The target was a HAD-IB family hydrolase from Legionellaceae.

Target sequence: MKNVVDVIAVFDFDGTITSKSTTLPFLKFLDEQNFLYKFLSKFYIVAGYQLHLIHIDTMNRIISKSFFKGLHQDYLYSMGQLFNQRIIPKLLRPLALQKLHWHKSQGHTCILASSAFNIYIDDWALNNGFDGVVSTRVAFDAHGIATGDLVGKSCNGDEKLRRTLELIGTEAQIIHAYGDTSGDVPLLNHATYPHYRCF

Starting minibinder sequence: GVEELYKMVEEAKTKEEFERLFSKLVRRLRRQGLDDSPLAQRLFRAYLRAKIAAEEPDPDERNIEAIKEFRRVAKEVLSQ

Structure prediction before any mutation:
């Protein structure tokens, strides 16, 4: 028997726990001075993504190259912590937090599974009641400098489910899953009780 | 034996080592009828955080504390 817990609940973050995506707010927070300039120079990539012409993984790699490459991990994680303190609270859905607190009160294991970047979401998750987190991983070189690449694929779709099962055990039962987009479909289909756009 | 398990608790560093140790600790709890206990749940959650910490290339204070917490809970399991 590989699982020693009765209930595992998995939550998506952007659009599920938050009222909107945290990605652009984070990029603006990280580089407010140059955000507008960088955003306008990449508007065709953002438009292409929204028209379903560019995969989320391609977009995340472009973001990583434009905003993270060349910065030290200590700086990026520090800015992530400040973003979590100053901006994320304004975006949280009260009903989603209430559901998380209910799961915790029942002794359930809670996992956050997000396409958001680890440099801010990992800390937020682990400081806000989650027992584990899987997220999109920024790559750093041996000197701790962001390379502009990701470690593996973005944490979305099938990869989100794969990363979640890798963390909790491949035979683990996900009893509850909470999501709001097509990127959550594999996770929702795997769960005993899927919850779609319920907050 | 128990002495070997205590040594594994102090020496585990990699994801794979934590997984192997966790499996042995769960088997011990199962033999004692404690595999659905609060202690087993604490062990599982501490194990998840230790695995996350082991994958960080540059561990910080949070990562170090996660591994220490897993060691504490593991020793509690062994003392049952």
């Amino acid at each position: 028997m590989k699982n020693v817990v009765d209930v595992i609940a998995v939550f998506d973050f952007d659009g599920t726990i938050t009222s909107k995506s945290t990605t652009l707010p984070f990029l603006k927070f990280l580089d407010e001075q140059n955000f507008l300039y960088k955003f306008l120079s990449k508007f065709y990539i953002v438009a292409g993504y929204q028209l379903h012409l560019i995969h989320i993984d391609t977009m995340n790699r472009i973001i990583s190259k434009s905003f993270f490459k060349g910065l030290h991990q200590d700086y990026l994680y520090s800015m992530g912590q400040l973003f979590n303190q100053r901006i994320i609270p304004k975006l949280l859905r009260p009903l989603a937090l209430q559901k998380l607190h209910w799961h915790k009160s029942q002794g359930h294991t809670c996992i956050l599974a997000s396409s958001a970047f680890n440099i801010y979401i990992d800390d937020w998750a682990l400081n806000n009641g989650f027992d584990g987190v899987v997220s999109t991983r920024v790559a750093f070189d041996a000197h701790g400098i962001a390379t502009g690449d990701l470690v593996g694929k973005s944490c979305n779709g099938d990869e989100k489910l794969r990363r979640t099962l890798e963390l909790i055990g491949t035979e683990a039962q996900i009893i509850h899953a909470y999501g709001d987009t097509s990127g959550d479909v594999p996770l929702l289909n795997h769960a005993t009780y899927p919850h779609y756009r319920c907050f | 034996g128990v002495e070997e398990l205590y040594k594994m608790v102090e020496e585990a560093k990699t994801k794979e080592e934590f997984e192997r140790l966790f499996s042995k600790l769960v088997r011990r709890l199962r033999r004692q009828g404690l595999d659905d206990s609060p202690l087993a749940q604490r062990l599982f959650r501490a194990y998840l955080r230790a695995k996350i910490a082991a994958e960080e290339p540059d561990p910080d204070e949070r990562n170090i504390e996660a591994i220490k917490e897993f060691r504490r809970v593991a020793k509690e399991v062994l003392s049952q």

The structures and binding effects described here are model predictions, and experiments might show otherwise.

The binder replacements R30M+D35F+R45W were predicted to be deleterious relative to the starting design, which remained the incumbent. Binder R30 and D35 had only grazed target K2 and V4, whereas R45, in helix 3, had hydrogen-bonded to the backbone of target G107 and rested against D131. Tryptophan may have suited this polar site poorly, but the design could not be placed reliably, and no replacement could be singled out.

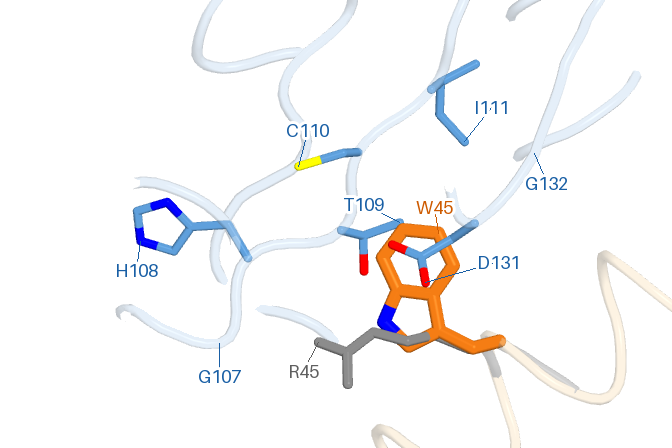
R45W overlaid on the incumbent's pose near target G107, T109 and D131, with the old side chain gray, the new one orange and target residues blue. Here and below, any dashes link polar atoms that lie close in one sampled model; a bond that most other predictions lack is treated as absent in the text.

With L48R+E56F, the modelled interface deteriorated and the binding mode became uncertain. Binder L48 had lain against target L167, and loop residue E56 had formed a salt bridge with target R137, although close to the like-charged D122. Adding charge to a nonpolar contact and removing an ion pair could each have contributed.

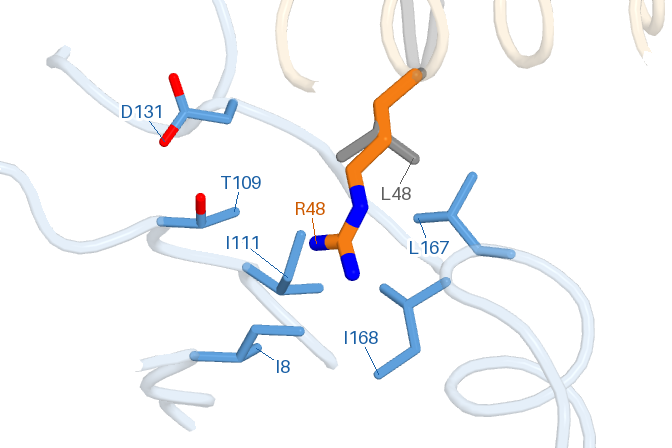
L48R overlaid on the incumbent's pose near target I8, I111, L167 and I168.

K15E, in helix 2, was predicted to be deleterious. The lysine had paired with target E166. No dependable pose emerged, but repulsion between the two glutamates was a plausible cause.

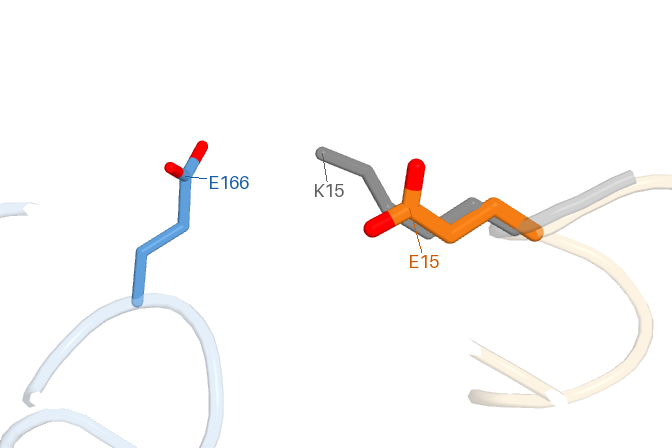
K15E beside target E166.

The design carrying I52R+A54E also had a deleterious predicted effect, and its placement was unresolved. In helix 3, I52 had fitted against target G132 and L167, while A54 had no steady partner. A long, charged arginine probably matched the isoleucine's site badly, though the glutamate may have shared responsibility.

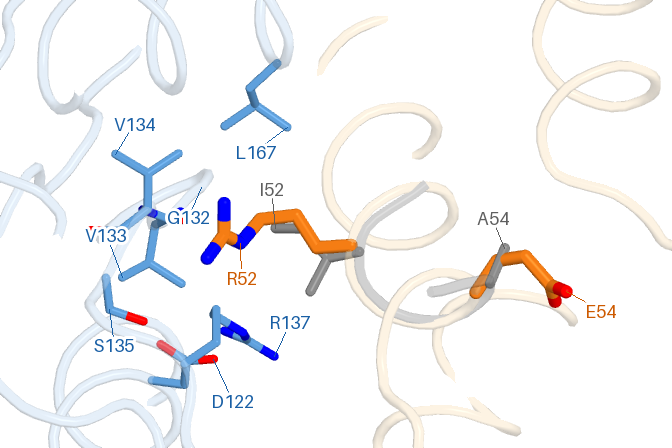
I52R+A54E overlaid on the incumbent's pose near target G132, R137 and L167.

Under F44V+I52H, the modelled interface deteriorated, leaving no trustworthy pose. Binder F44, in helix 3, had touched target V4, V5 and I168. Valine offered less reach across this hydrophobic patch, and histidine brought polarity to position 52; either might explain the result.

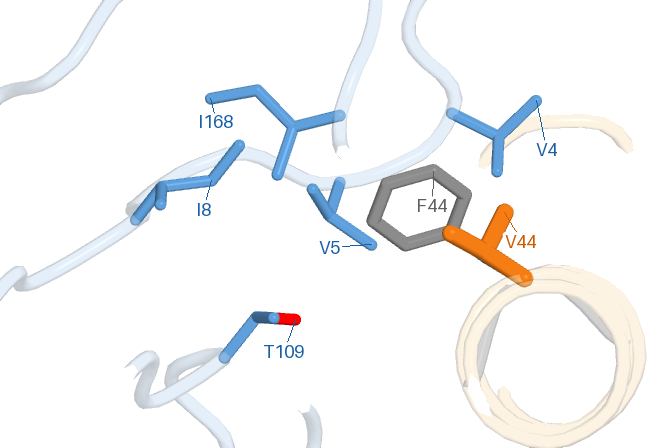
F44V overlaid on the incumbent's pose among target V4, V5, I8, T109 and I168.

R30L, in helix 2, was predicted to be deleterious on its own. The arginine had merely brushed target K2, a contact too slight to explain why the design lacked a well-defined binding mode.

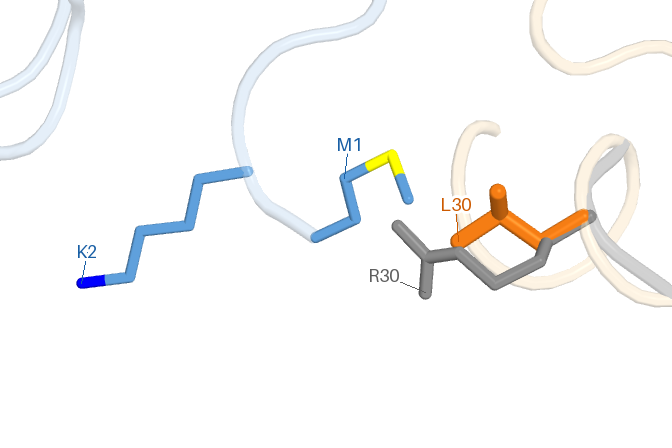
R30L overlaid on the incumbent's pose near target M1 and K2.

For V26N+R49K, the prediction was deleterious and the docking uncertain. Binder V26 had made a nonpolar contact with target V4, and binder R49 had hydrogen-bonded to the backbone of target L126 and F130. Lysine kept the charge but perhaps could not bridge two carbonyls as a guanidinium group can. The polar asparagine offered another possible explanation.

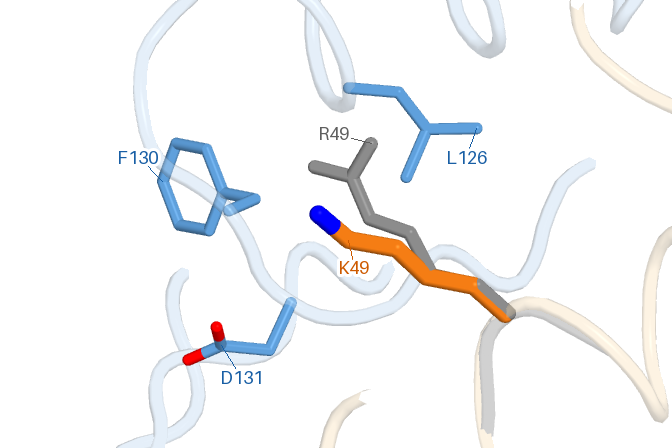
R49K overlaid on the incumbent's pose near target L126, F130 and D131.

The helix 3 replacement R42E made the modelled interface deteriorate, so the starting design was still the incumbent. R42 had no persistent target contact, and the variant gave no reliable pose; the contacts left this result unexplained.

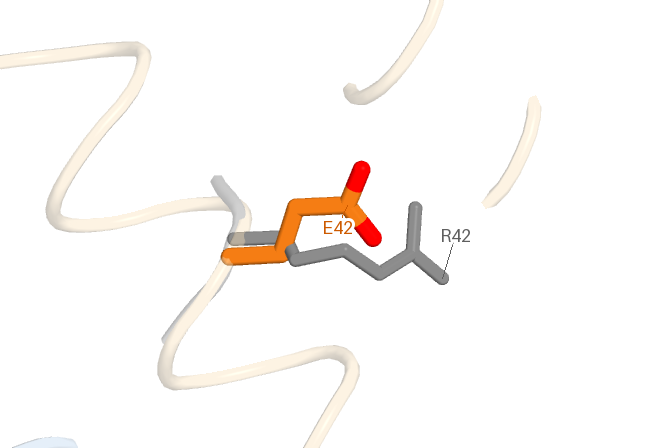
R42E, with no target residue near enough to be drawn.

D60N, in the loop before helix 4, was predicted to be strongly beneficial, and this design became the incumbent. Neither side chain steadily touched the target. Elsewhere, binder R45 gained a hydrogen bond to target T109, and binder P57 settled against target Q73. Removing a negative charge may have eased the loop's approach to a surface bearing target D74, D122 and D123.

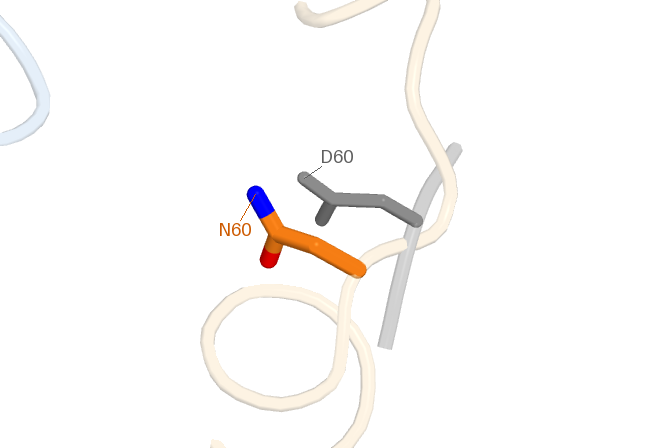
D60N, with no target residue within drawing range.

With F44H added to this incumbent, the modelled interface deteriorated sharply. Phenylalanine had nestled against target I8, T109 and I168, whereas histidine only skimmed V4, D6, T109 and I168. This isolated replacement suggested that a smaller, more polar ring could not fill the largely hydrophobic site.

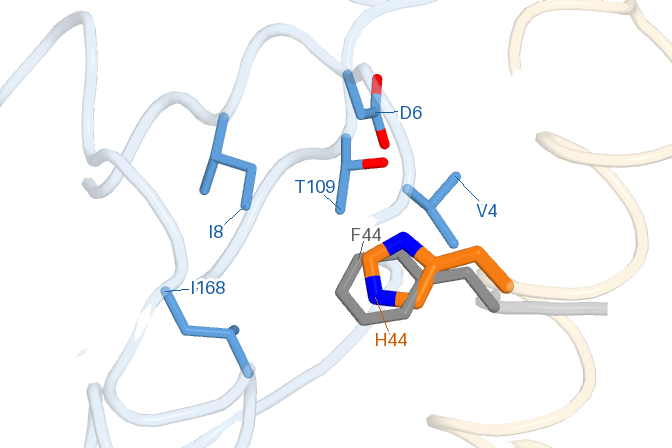
F44H among target V4, D6, I8, T109 and I168.

R45N+R49L+R62H was predicted to be strongly deleterious, and no credible complex emerged. Binder R45 had hydrogen-bonded to target G107 and T109, and binder R49 to target L126 and F130, while R62, in helix 4, had formed a salt bridge with target D123. The shorter side chains probably could not sustain this network, although their separate costs were unknown.

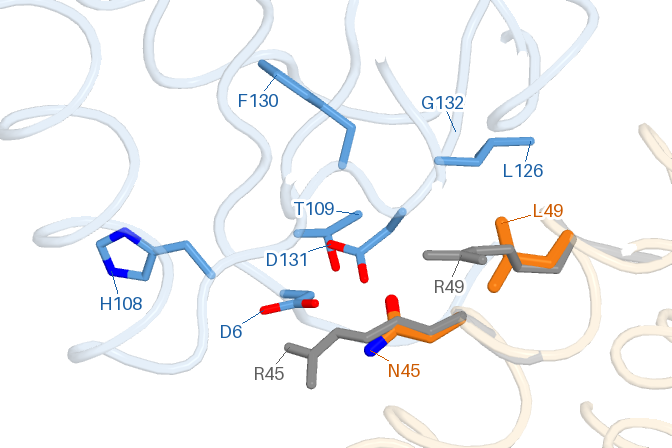
R45N+R49L overlaid on the incumbent's pose near target T109, L126, F130 and D131.

Q41K, in helix 3, improved the modelled interface and joined D60N in the incumbent. Glutamine had scarcely reached target D6, but lysine lay against it, and binder F22 gained contact with target V4. A positive charge near the aspartate plausibly helped, though no salt bridge was seen.

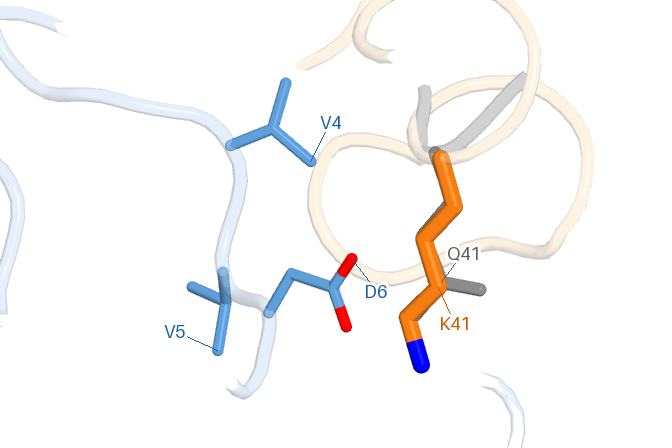
Q41K beside target V4, V5 and D6.

The combination F44I+R49H+I52T had a strongly deleterious predicted effect and left the pose in doubt. Binder F44 had covered target V4, I8, T109 and I168; binder R49 had held the target backbone at L126 and F130; and binder I52 had met target L126, G132 and L167. Shrinking all three presumably cost helix 3 both packing and hydrogen bonds.

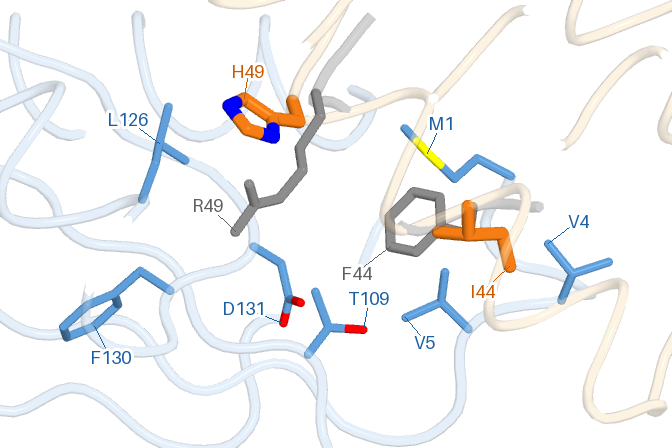
F44I+R49H with target V4, T109, L126 and F130.

F22Y+D35L was predicted to be beneficial, and both replacements were carried forward. Binder D35 had only grazed target V4 and V5, whereas leucine rested on V4 and formed a main-chain hydrogen bond with the V5 backbone. Binder R30 also closed onto target K2. Target V4, however, had less contact with binder Y22 than with F22, and lost its packing with binder F44. The contacts pointed to a nonpolar loop residue suiting the target's N-terminal valines, but neither replacement was tested alone.

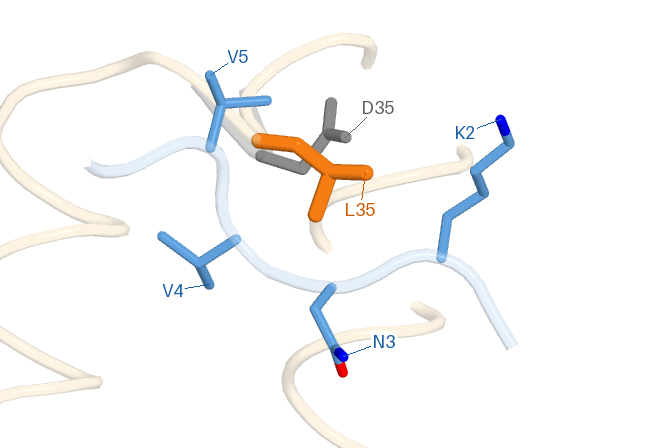
D35L alongside target K2, N3, V4 and V5.

With E55D+D58V+N63S, the modelled interface improved, giving a new incumbent. Binder position 58 exchanged a hydrogen bond to target Q73 for packing against Q73 and Y77. Binder position 55 lost a faint contact with target R137, and position 63 had no steady partner before or after. Binder I52 reached target V133 and binder N60 hydrogen-bonded to target D123, while the salt bridge from binder K15 to target E166 disappeared. A less acidic, more hydrophobic loop may have suited this surface, though the credit belonged to the set.

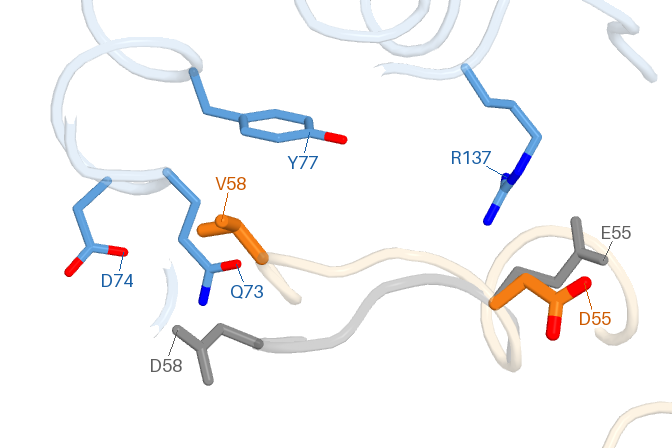
D58V+E55D near target Q73, D74, Y77 and R137, with the previous binder overlaid on the new pose.

K51I, in helix 3, was predicted to be neutral, and the incumbent stood. Isoleucine preserved the packing against target L167 but gave up lysine's hydrogen bond to that residue's backbone, and binder I52 lost contact with target L126. The nonpolar contact at position 51 thus appeared sufficient.

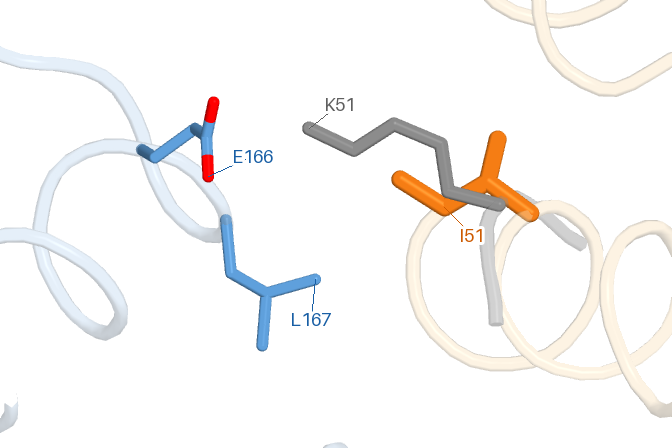
K51I beside target E166 and L167.

The best design overall carried F22Y+D35L+Q41K+E55D+D58V+D60N+N63S. Its interface was modelled with confidence and was predicted to be greatly improved over the start.

Its sequence was: GVEELYKMVEEAKTKEEFERLYSKLVRRLRRQGLLDSPLAKRLFRAYLRAKIAADEPVPNERSIEAIKEFRRVAKEVLSQ

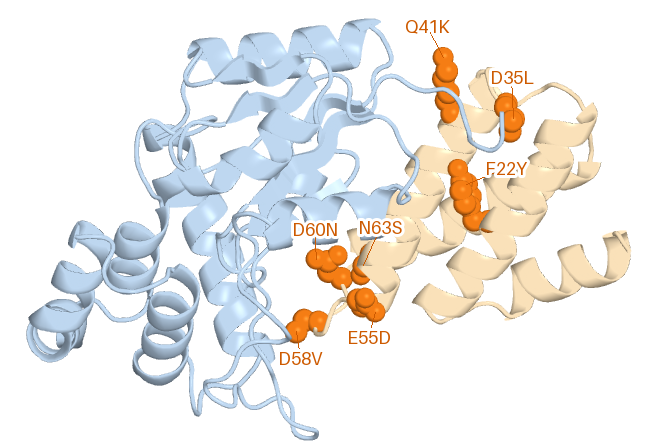
The whole final complex, with the target pale blue, the binder pale orange and side chains that differ from the start as orange spheres.

The predictions favored a binder anchored by helix 3. Its hydrophobic face comprised F44 against target V4, I8, T109 and I168, with binder L48 and I52 around target L167. Arginines supplied the main polar contacts: binder R45 to target D6, G107 and T109, binder R49 to the target backbone at L126 and F130, and binder R62 to target D123. Of these anchors, only F44 was tested alone.

At the edges, the predictions favored arginine at binder position 30, lysine at 41, uncharged asparagine at 60 and, within combined designs, nonpolar residues at 35 and 58. Position 51 accepted lysine or isoleucine. They disfavored making the hydrophobic anchors smaller or more polar, replacing the interfacial arginines, and introducing glutamate at binder position 15 or 42.